Mutating a nanobody against an archaeal tRNA-binding domain-containing protein

The target is a tRNA-binding domain-containing protein from Archaea.

Target sequence: MVRVLDTAKDARLLVLEDALKRLNEMVGNRKLKLHVDYSKLGTTLQQAGSLIYEVKYSYVPAPKVAELEATQKIVESVADFRSILEEAIKIAGYKPATMNETLSLADVFYAFRITESLIQKLREFDDEPAHAVDIIAVEVSQVQAVPDSKNLFECRCTDGSRIWKIVTNIHGIEAGSKLACAVLPPVDMMGVVSEAMFLGGDSLPDDTALGLLKSPPSSVLDQARAQVLQIIKRMT

Starting nanobody, numbered sequentially along the chain: EVQLVESGGGLVQAGESLRLSCAASGSDKPPVVMGWYRQPPGKQREGVAAIYRSGSTVYAESVKGRFAISKANAKNTVYLQMNSLRPEDTAVYYCKVSITGIEYWGQGTQVTVSS

All structures and binding effects described here are computed rather than measured.

The first mutant carries Y52F and V58I, both in the binder's CDR2. The model predicts improved binding over the starting design. Y52 hydrogen bonds to the backbone of target I84 and A88 and rests against I84. F52 gives up those bonds and lies against I84, E87 and A88, while the larger I58 reaches beyond target I91 to A88 and A92. This largely nonpolar helix face seems to suit hydrophobic side chains, though the pair cannot be separated here. The mutant becomes the baseline.

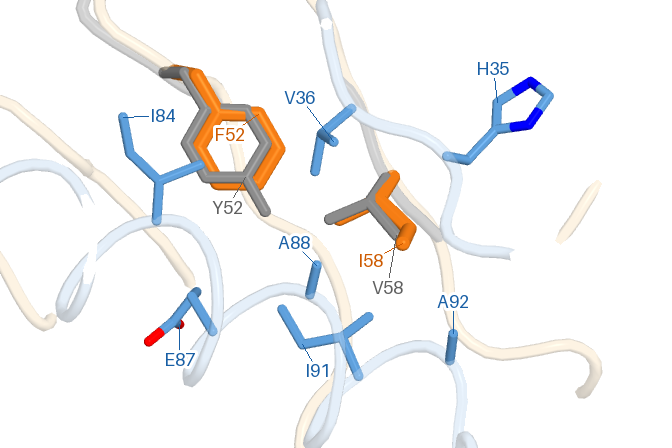
Y52F and V58I near target I84, E87, A88, I91 and A92, with old side chains gray, new ones orange and target residues blue. Throughout, dashed lines are the polar contacts of just the one model drawn; only those that persist from model to model count as bonds in the text.

Following V32Y in CDR1 and G101L in CDR3, the target is expected to be bound far worse than by the baseline. V32 sits against target D80 and I84, and G101 grazes A79, D80 and S83. The mutant cannot be placed reliably on the target. Both mutations add bulk near the helix, so crowding at either site is plausible. Neither is kept.

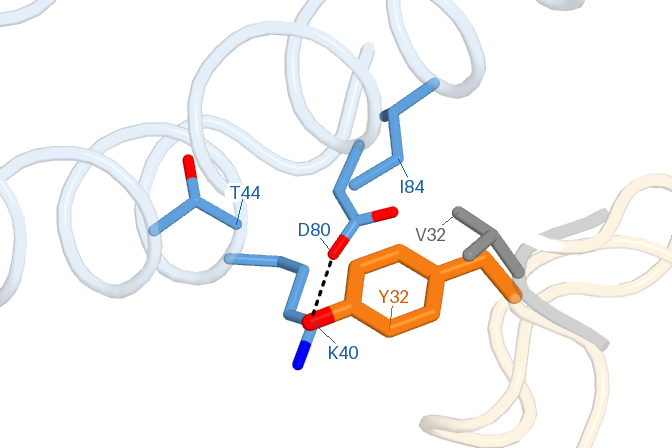
V32Y with target K40, T44, D80 and I84.

Once T57E is introduced in CDR2, the nanobody is predicted to bind neither more tightly nor more weakly. Neither threonine nor glutamate keeps a lasting contact with the target, so the added charge probably has little to attract or repel. T57 stays.

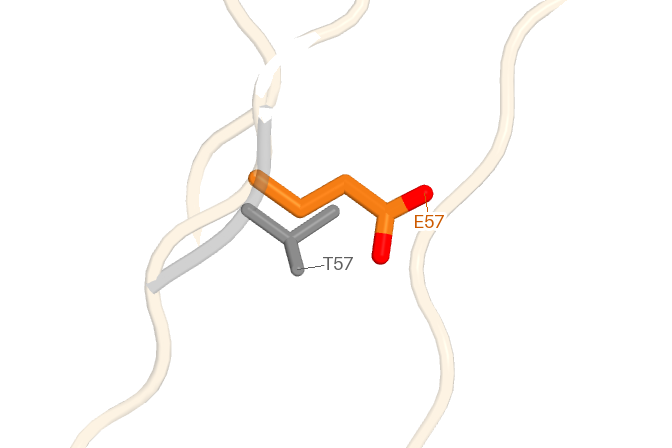
T57E, with no target residue near enough to be drawn.

With A50S in CDR2 and K96F in CDR3, modelled binding is far weaker than for the baseline. A50 and K96 both touch target E87, and K96 forms a salt bridge with it despite the like charge of target K90 nearby. No dependable complex emerges for the mutant. Phenylalanine cannot pair with a carboxylate, a likely cost, but the more polar serine may also contribute. Both are dropped.

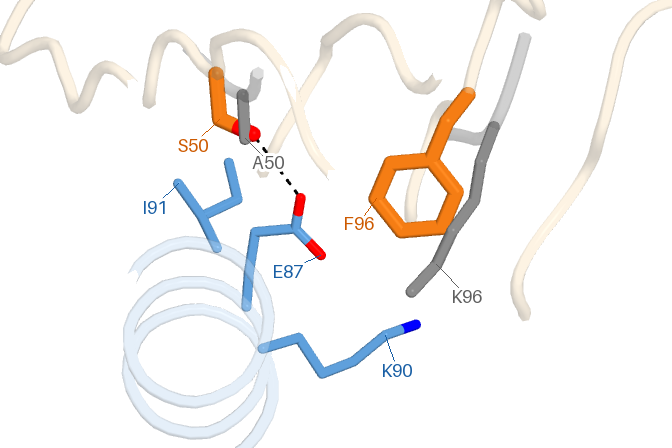
A50S and K96F with target E87, K90 and I91.

For A50M with K96N, the model predicts severely impaired binding. The original contacts with target E87 give way to an uncertain binding arrangement. Asparagine is polar, but short and uncharged, so it cannot replace the salt bridge any more than phenylalanine can. Position 50 again grows at the same time, leaving crowding as an alternative explanation. The baseline stands.

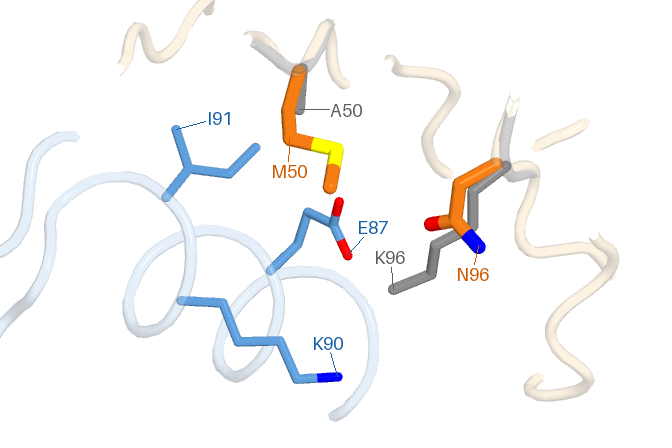
K96N and A50M laid onto the earlier design's pose, with target E87, K90 and I91.

Following R53G in CDR2 and S98D in CDR3, the target is predicted to be bound much less well. In the baseline, R53 forms a salt bridge with target D80 and S98 just brushes S83. The mutant's position on the target is unresolved. Removing a positive charge and adding a negative one could each be costly beside a helix bearing E76, D80 and E87. Neither is carried forward.

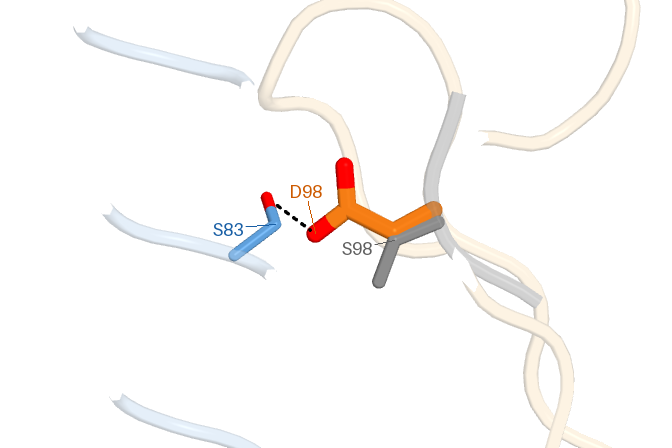
S98D beside target S83.

Once S54N in CDR2 and T100V in CDR3 are introduced, computed affinity stays about level. N54 keeps the serine's contact with target K40 and adds a hydrogen bond to its backbone. V100 loses the threonine's glancing contacts with target E76 and D80, and binder A50 no longer rests against target E87. These changes may cancel or simply matter little. The baseline is unchanged.

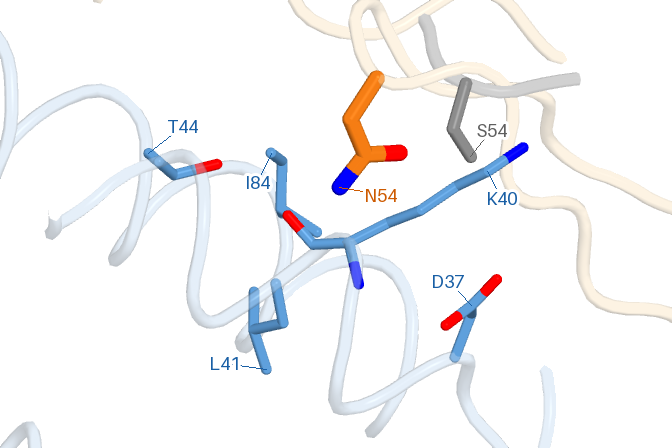
S54N with target D37, K40, L41, T44 and I84.

With S54P in place, predicted binding is stronger than for the baseline. Serine lies against target K40, whereas proline touches both K40 and I84. Binder S56 also comes against K40, while A50 eases away from target E87. The proline ring adds nonpolar surface and restricts the backbone, which may hold CDR2 in a favorable shape. S54P joins the baseline.

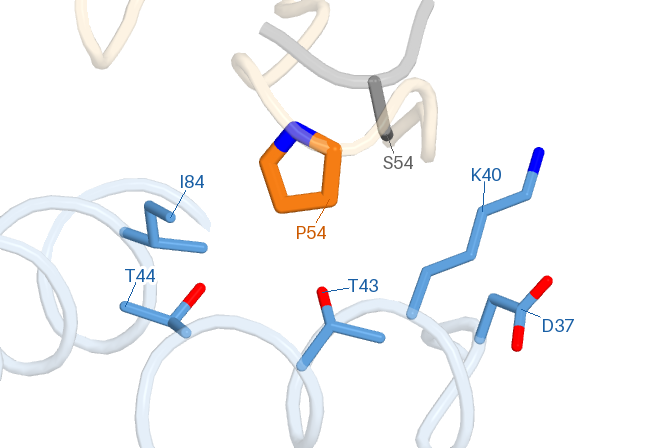
S54P with target D37, K40, T43, T44 and I84.

For S56A in CDR2 with I102Q in CDR3, the model predicts improved binding. Alanine touches target K40 as serine does, and neither residue at 102 engages the target consistently. Binder V33 loses its contact with target S83. The contacts do not explain the gain, and neither mutation can be credited alone. Both enter the baseline.

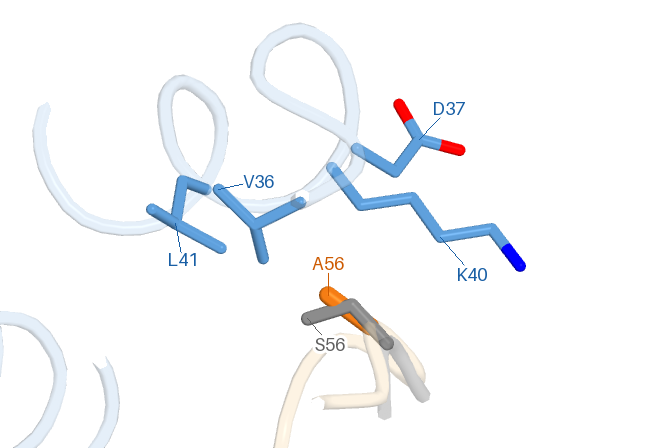
S56A with target V36, D37, K40 and L41.

Following A50N and the reversion F52Y, both in CDR2, the target is expected to be bound far worse. A50 only skims target E87 and I91, while F52 lies against I84, E87 and A88. The model cannot settle on a placement for the mutant. Both mutations bring polar groups to a closely packed region, where burying them may be costly, and asparagine also needs more room than alanine. Both are discarded.

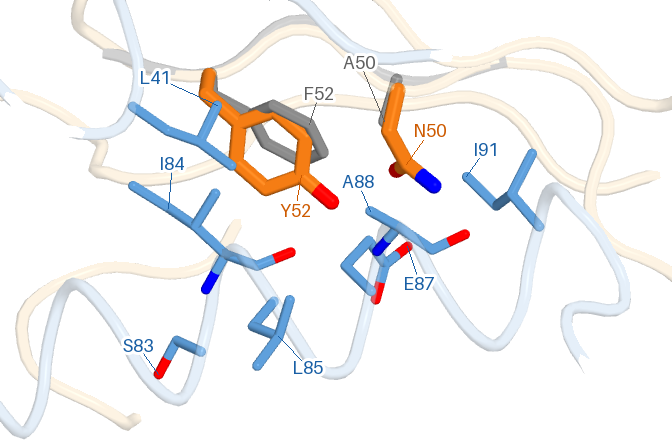
F52Y and A50N laid onto the earlier design's pose, near target I84, E87, A88 and I91.

Once V33W is introduced in CDR1, the nanobody is modelled as neither a tighter nor a weaker binder. Tryptophan keeps the valine's contacts with target I84 and E87 and extends to S83, hydrogen bonding to its backbone and side chain. However, binder P54 loses its packing against target I84, and binder K96 its packing against E87. The large ring appears to trade some contacts for others. V33 stays.

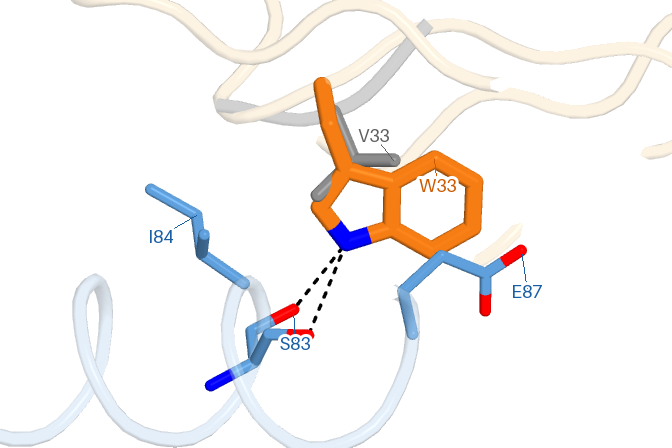
V33W with target S83, I84 and E87.

With F52V in place, computed binding is far weaker than for the baseline. Valine still reaches target I84, but not E87 or A88. Binder Y37, P54 and I58 also lose their packing against target K90, I84 and A92, respectively. New contacts from binder V33 to S83 and A50 to E87, and a salt bridge from binder E103 to K90, do not compensate. The aromatic ring probably fills space that valine cannot and helps seat its neighbors. F52 is retained.

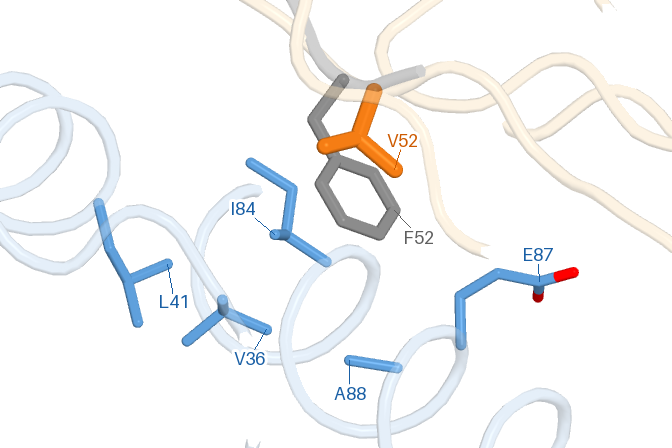
F52V with target V36, L41, I84, E87 and A88.

For the reversion I58V, the model predicts essentially unaltered binding. In this background, both side chains touch target A88, I91 and A92, so the extra carbon of isoleucine seems dispensable. This suggests that Y52F supplies most of the first mutant's gain, although the background has since changed. The baseline keeps I58.

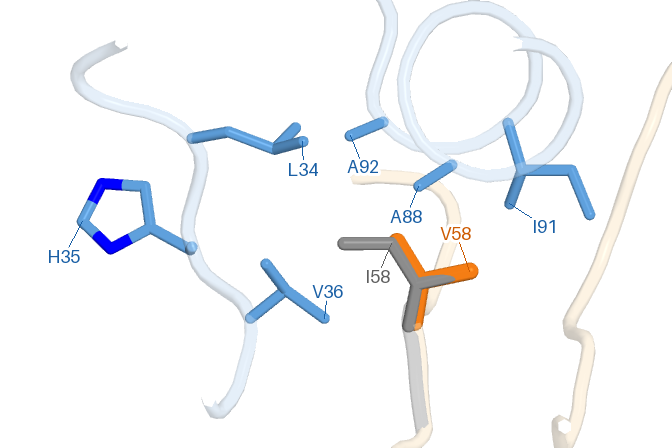
I58V with target L34, H35, V36, A88, I91 and A92.

Following P54K and I58W in CDR2, the target is predicted to be bound much more poorly. P54 lies against target K40 and I84, and I58 against A88, I91 and A92, but the mutant yields no trustworthy contacts to compare. Lysine may be repelled by target K40 and removes the proline's backbone restraint, while tryptophan may be too large for a site that accepts valine or isoleucine. Neither is kept.

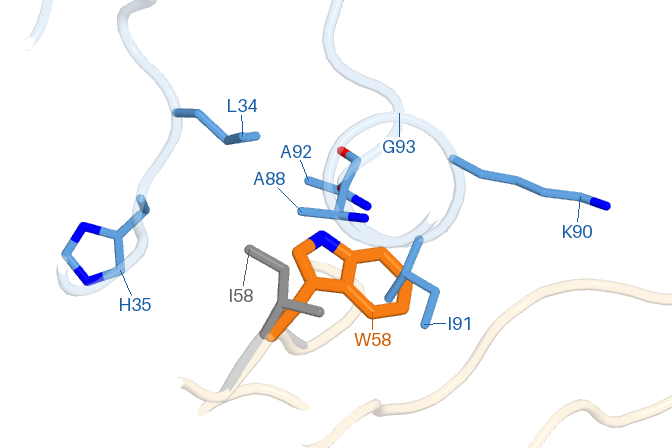
I58W laid onto the earlier design's pose, near target L34, H35, A88, I91 and A92.

Once Y59K in CDR2 and T100N in CDR3 are introduced, the nanobody is expected to bind about as tightly as before. Tyrosine and lysine alike only graze target I91 and A92, and position 100 has no persistent partner before or after. Both sites appear peripheral. The baseline stands.

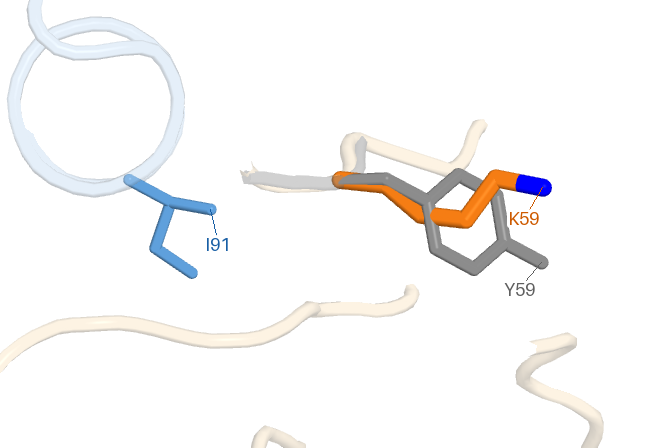
Y59K beside target I91.

With A56F in CDR2 and T100S in CDR3, predicted binding is about the same as for the baseline. Where alanine touches only target K40, phenylalanine spreads over V36, D37, K40, L41 and I84. Binder G55 gains a backbone hydrogen bond to K40, binder V33 regains target S83, and position 100 remains disengaged. The contacts do not explain why this broader interface brings no benefit. Neither mutation is adopted.

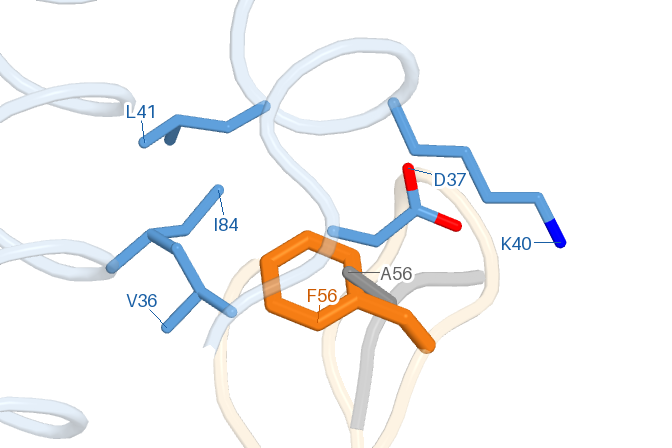
A56F with target V36, D37, K40, L41 and I84.

For the paired reversions F52Y and P54S, the model predicts greatly impaired binding. Y52 recovers its hydrogen bonds to the backbone of target I84 and A88 but packs against I84 alone. S54 exchanges the proline's contacts with target K40 and I84 for a hydrogen bond to D37. Binder R53 loses its salt bridge to D80, and V33 and I58 lose target I84 and A92. In return, binder Y37 and A50 meet target I91 and E87, and E103 pairs with target K90. Hydrogen bonds at 52 and 54 seem a poor substitute for nonpolar packing. Both reversions are dropped.

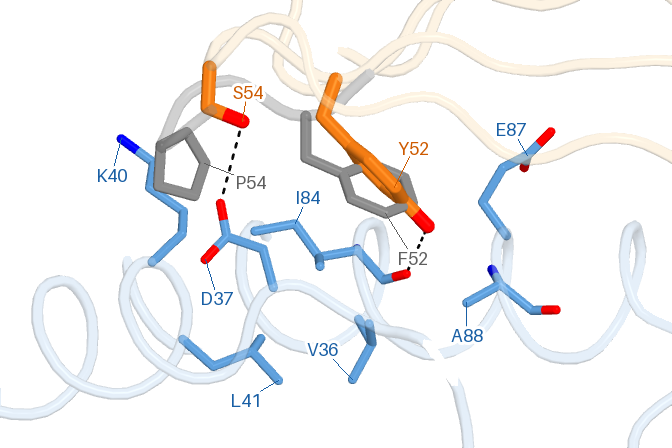
F52Y and P54S near target D37, K40, I84, E87 and A88.

The best design overall carries Y52F, S54P, S56A, V58I and I102Q. It is predicted to bind far better than the starting nanobody, and its interface is modelled with confidence.

Final sequence: EVQLVESGGGLVQAGESLRLSCAASGSDKPPVVMGWYRQPPGKQREGVAAIFRPGATIYAESVKGRFAISKANAKNTVYLQMNSLRPEDTAVYYCKVSITGQEYWGQGTQVTVSS

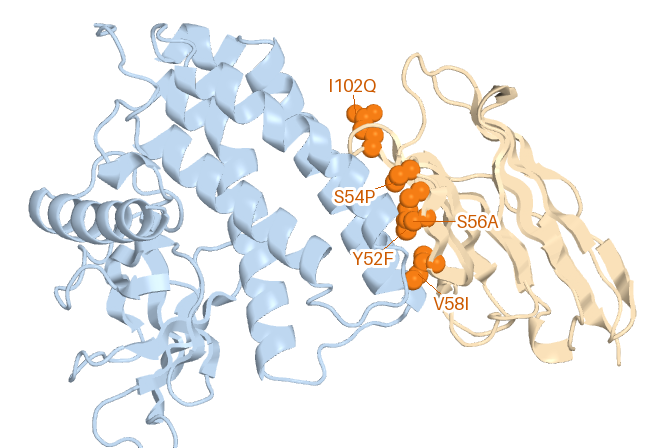
The whole final complex, with the target pale blue, the binder pale orange and side chains that differ from the start as orange spheres.

The predictions favor a binder that covers target I84, A88, I91 and A92 with nonpolar side chains and reaches across to K40. The clearest preferences are in the binder's CDR2: phenylalanine at 52, proline at 54, and isoleucine or valine at 58. Alanine at 56 is favored together with glutamine at 102. In CDR1, V32 and V33 add packing around target I84, and 33 also accepts tryptophan.

Around this patch, the predictions favor keeping partners for the target's acidic residues. Binder K29 pairs with E76, R53 with D80 and K96 with E87, and framework Y37 also hydrogen bonds to E87. None of these is mutated alone, so their individual importance is inferred.

The predictions disfavor a small side chain at binder position 52 and, from paired mutations, point against a hydroxyl on that ring, larger residues at 32, 50 or 101, lysine at 54, tryptophan at 58, aspartate at 98, and loss of the charge at 53 or 96. Positions 57, 59 and 100 tolerate the changes tried, and the extra contacts made by large rings at 33 or 56 bring no predicted gain in affinity.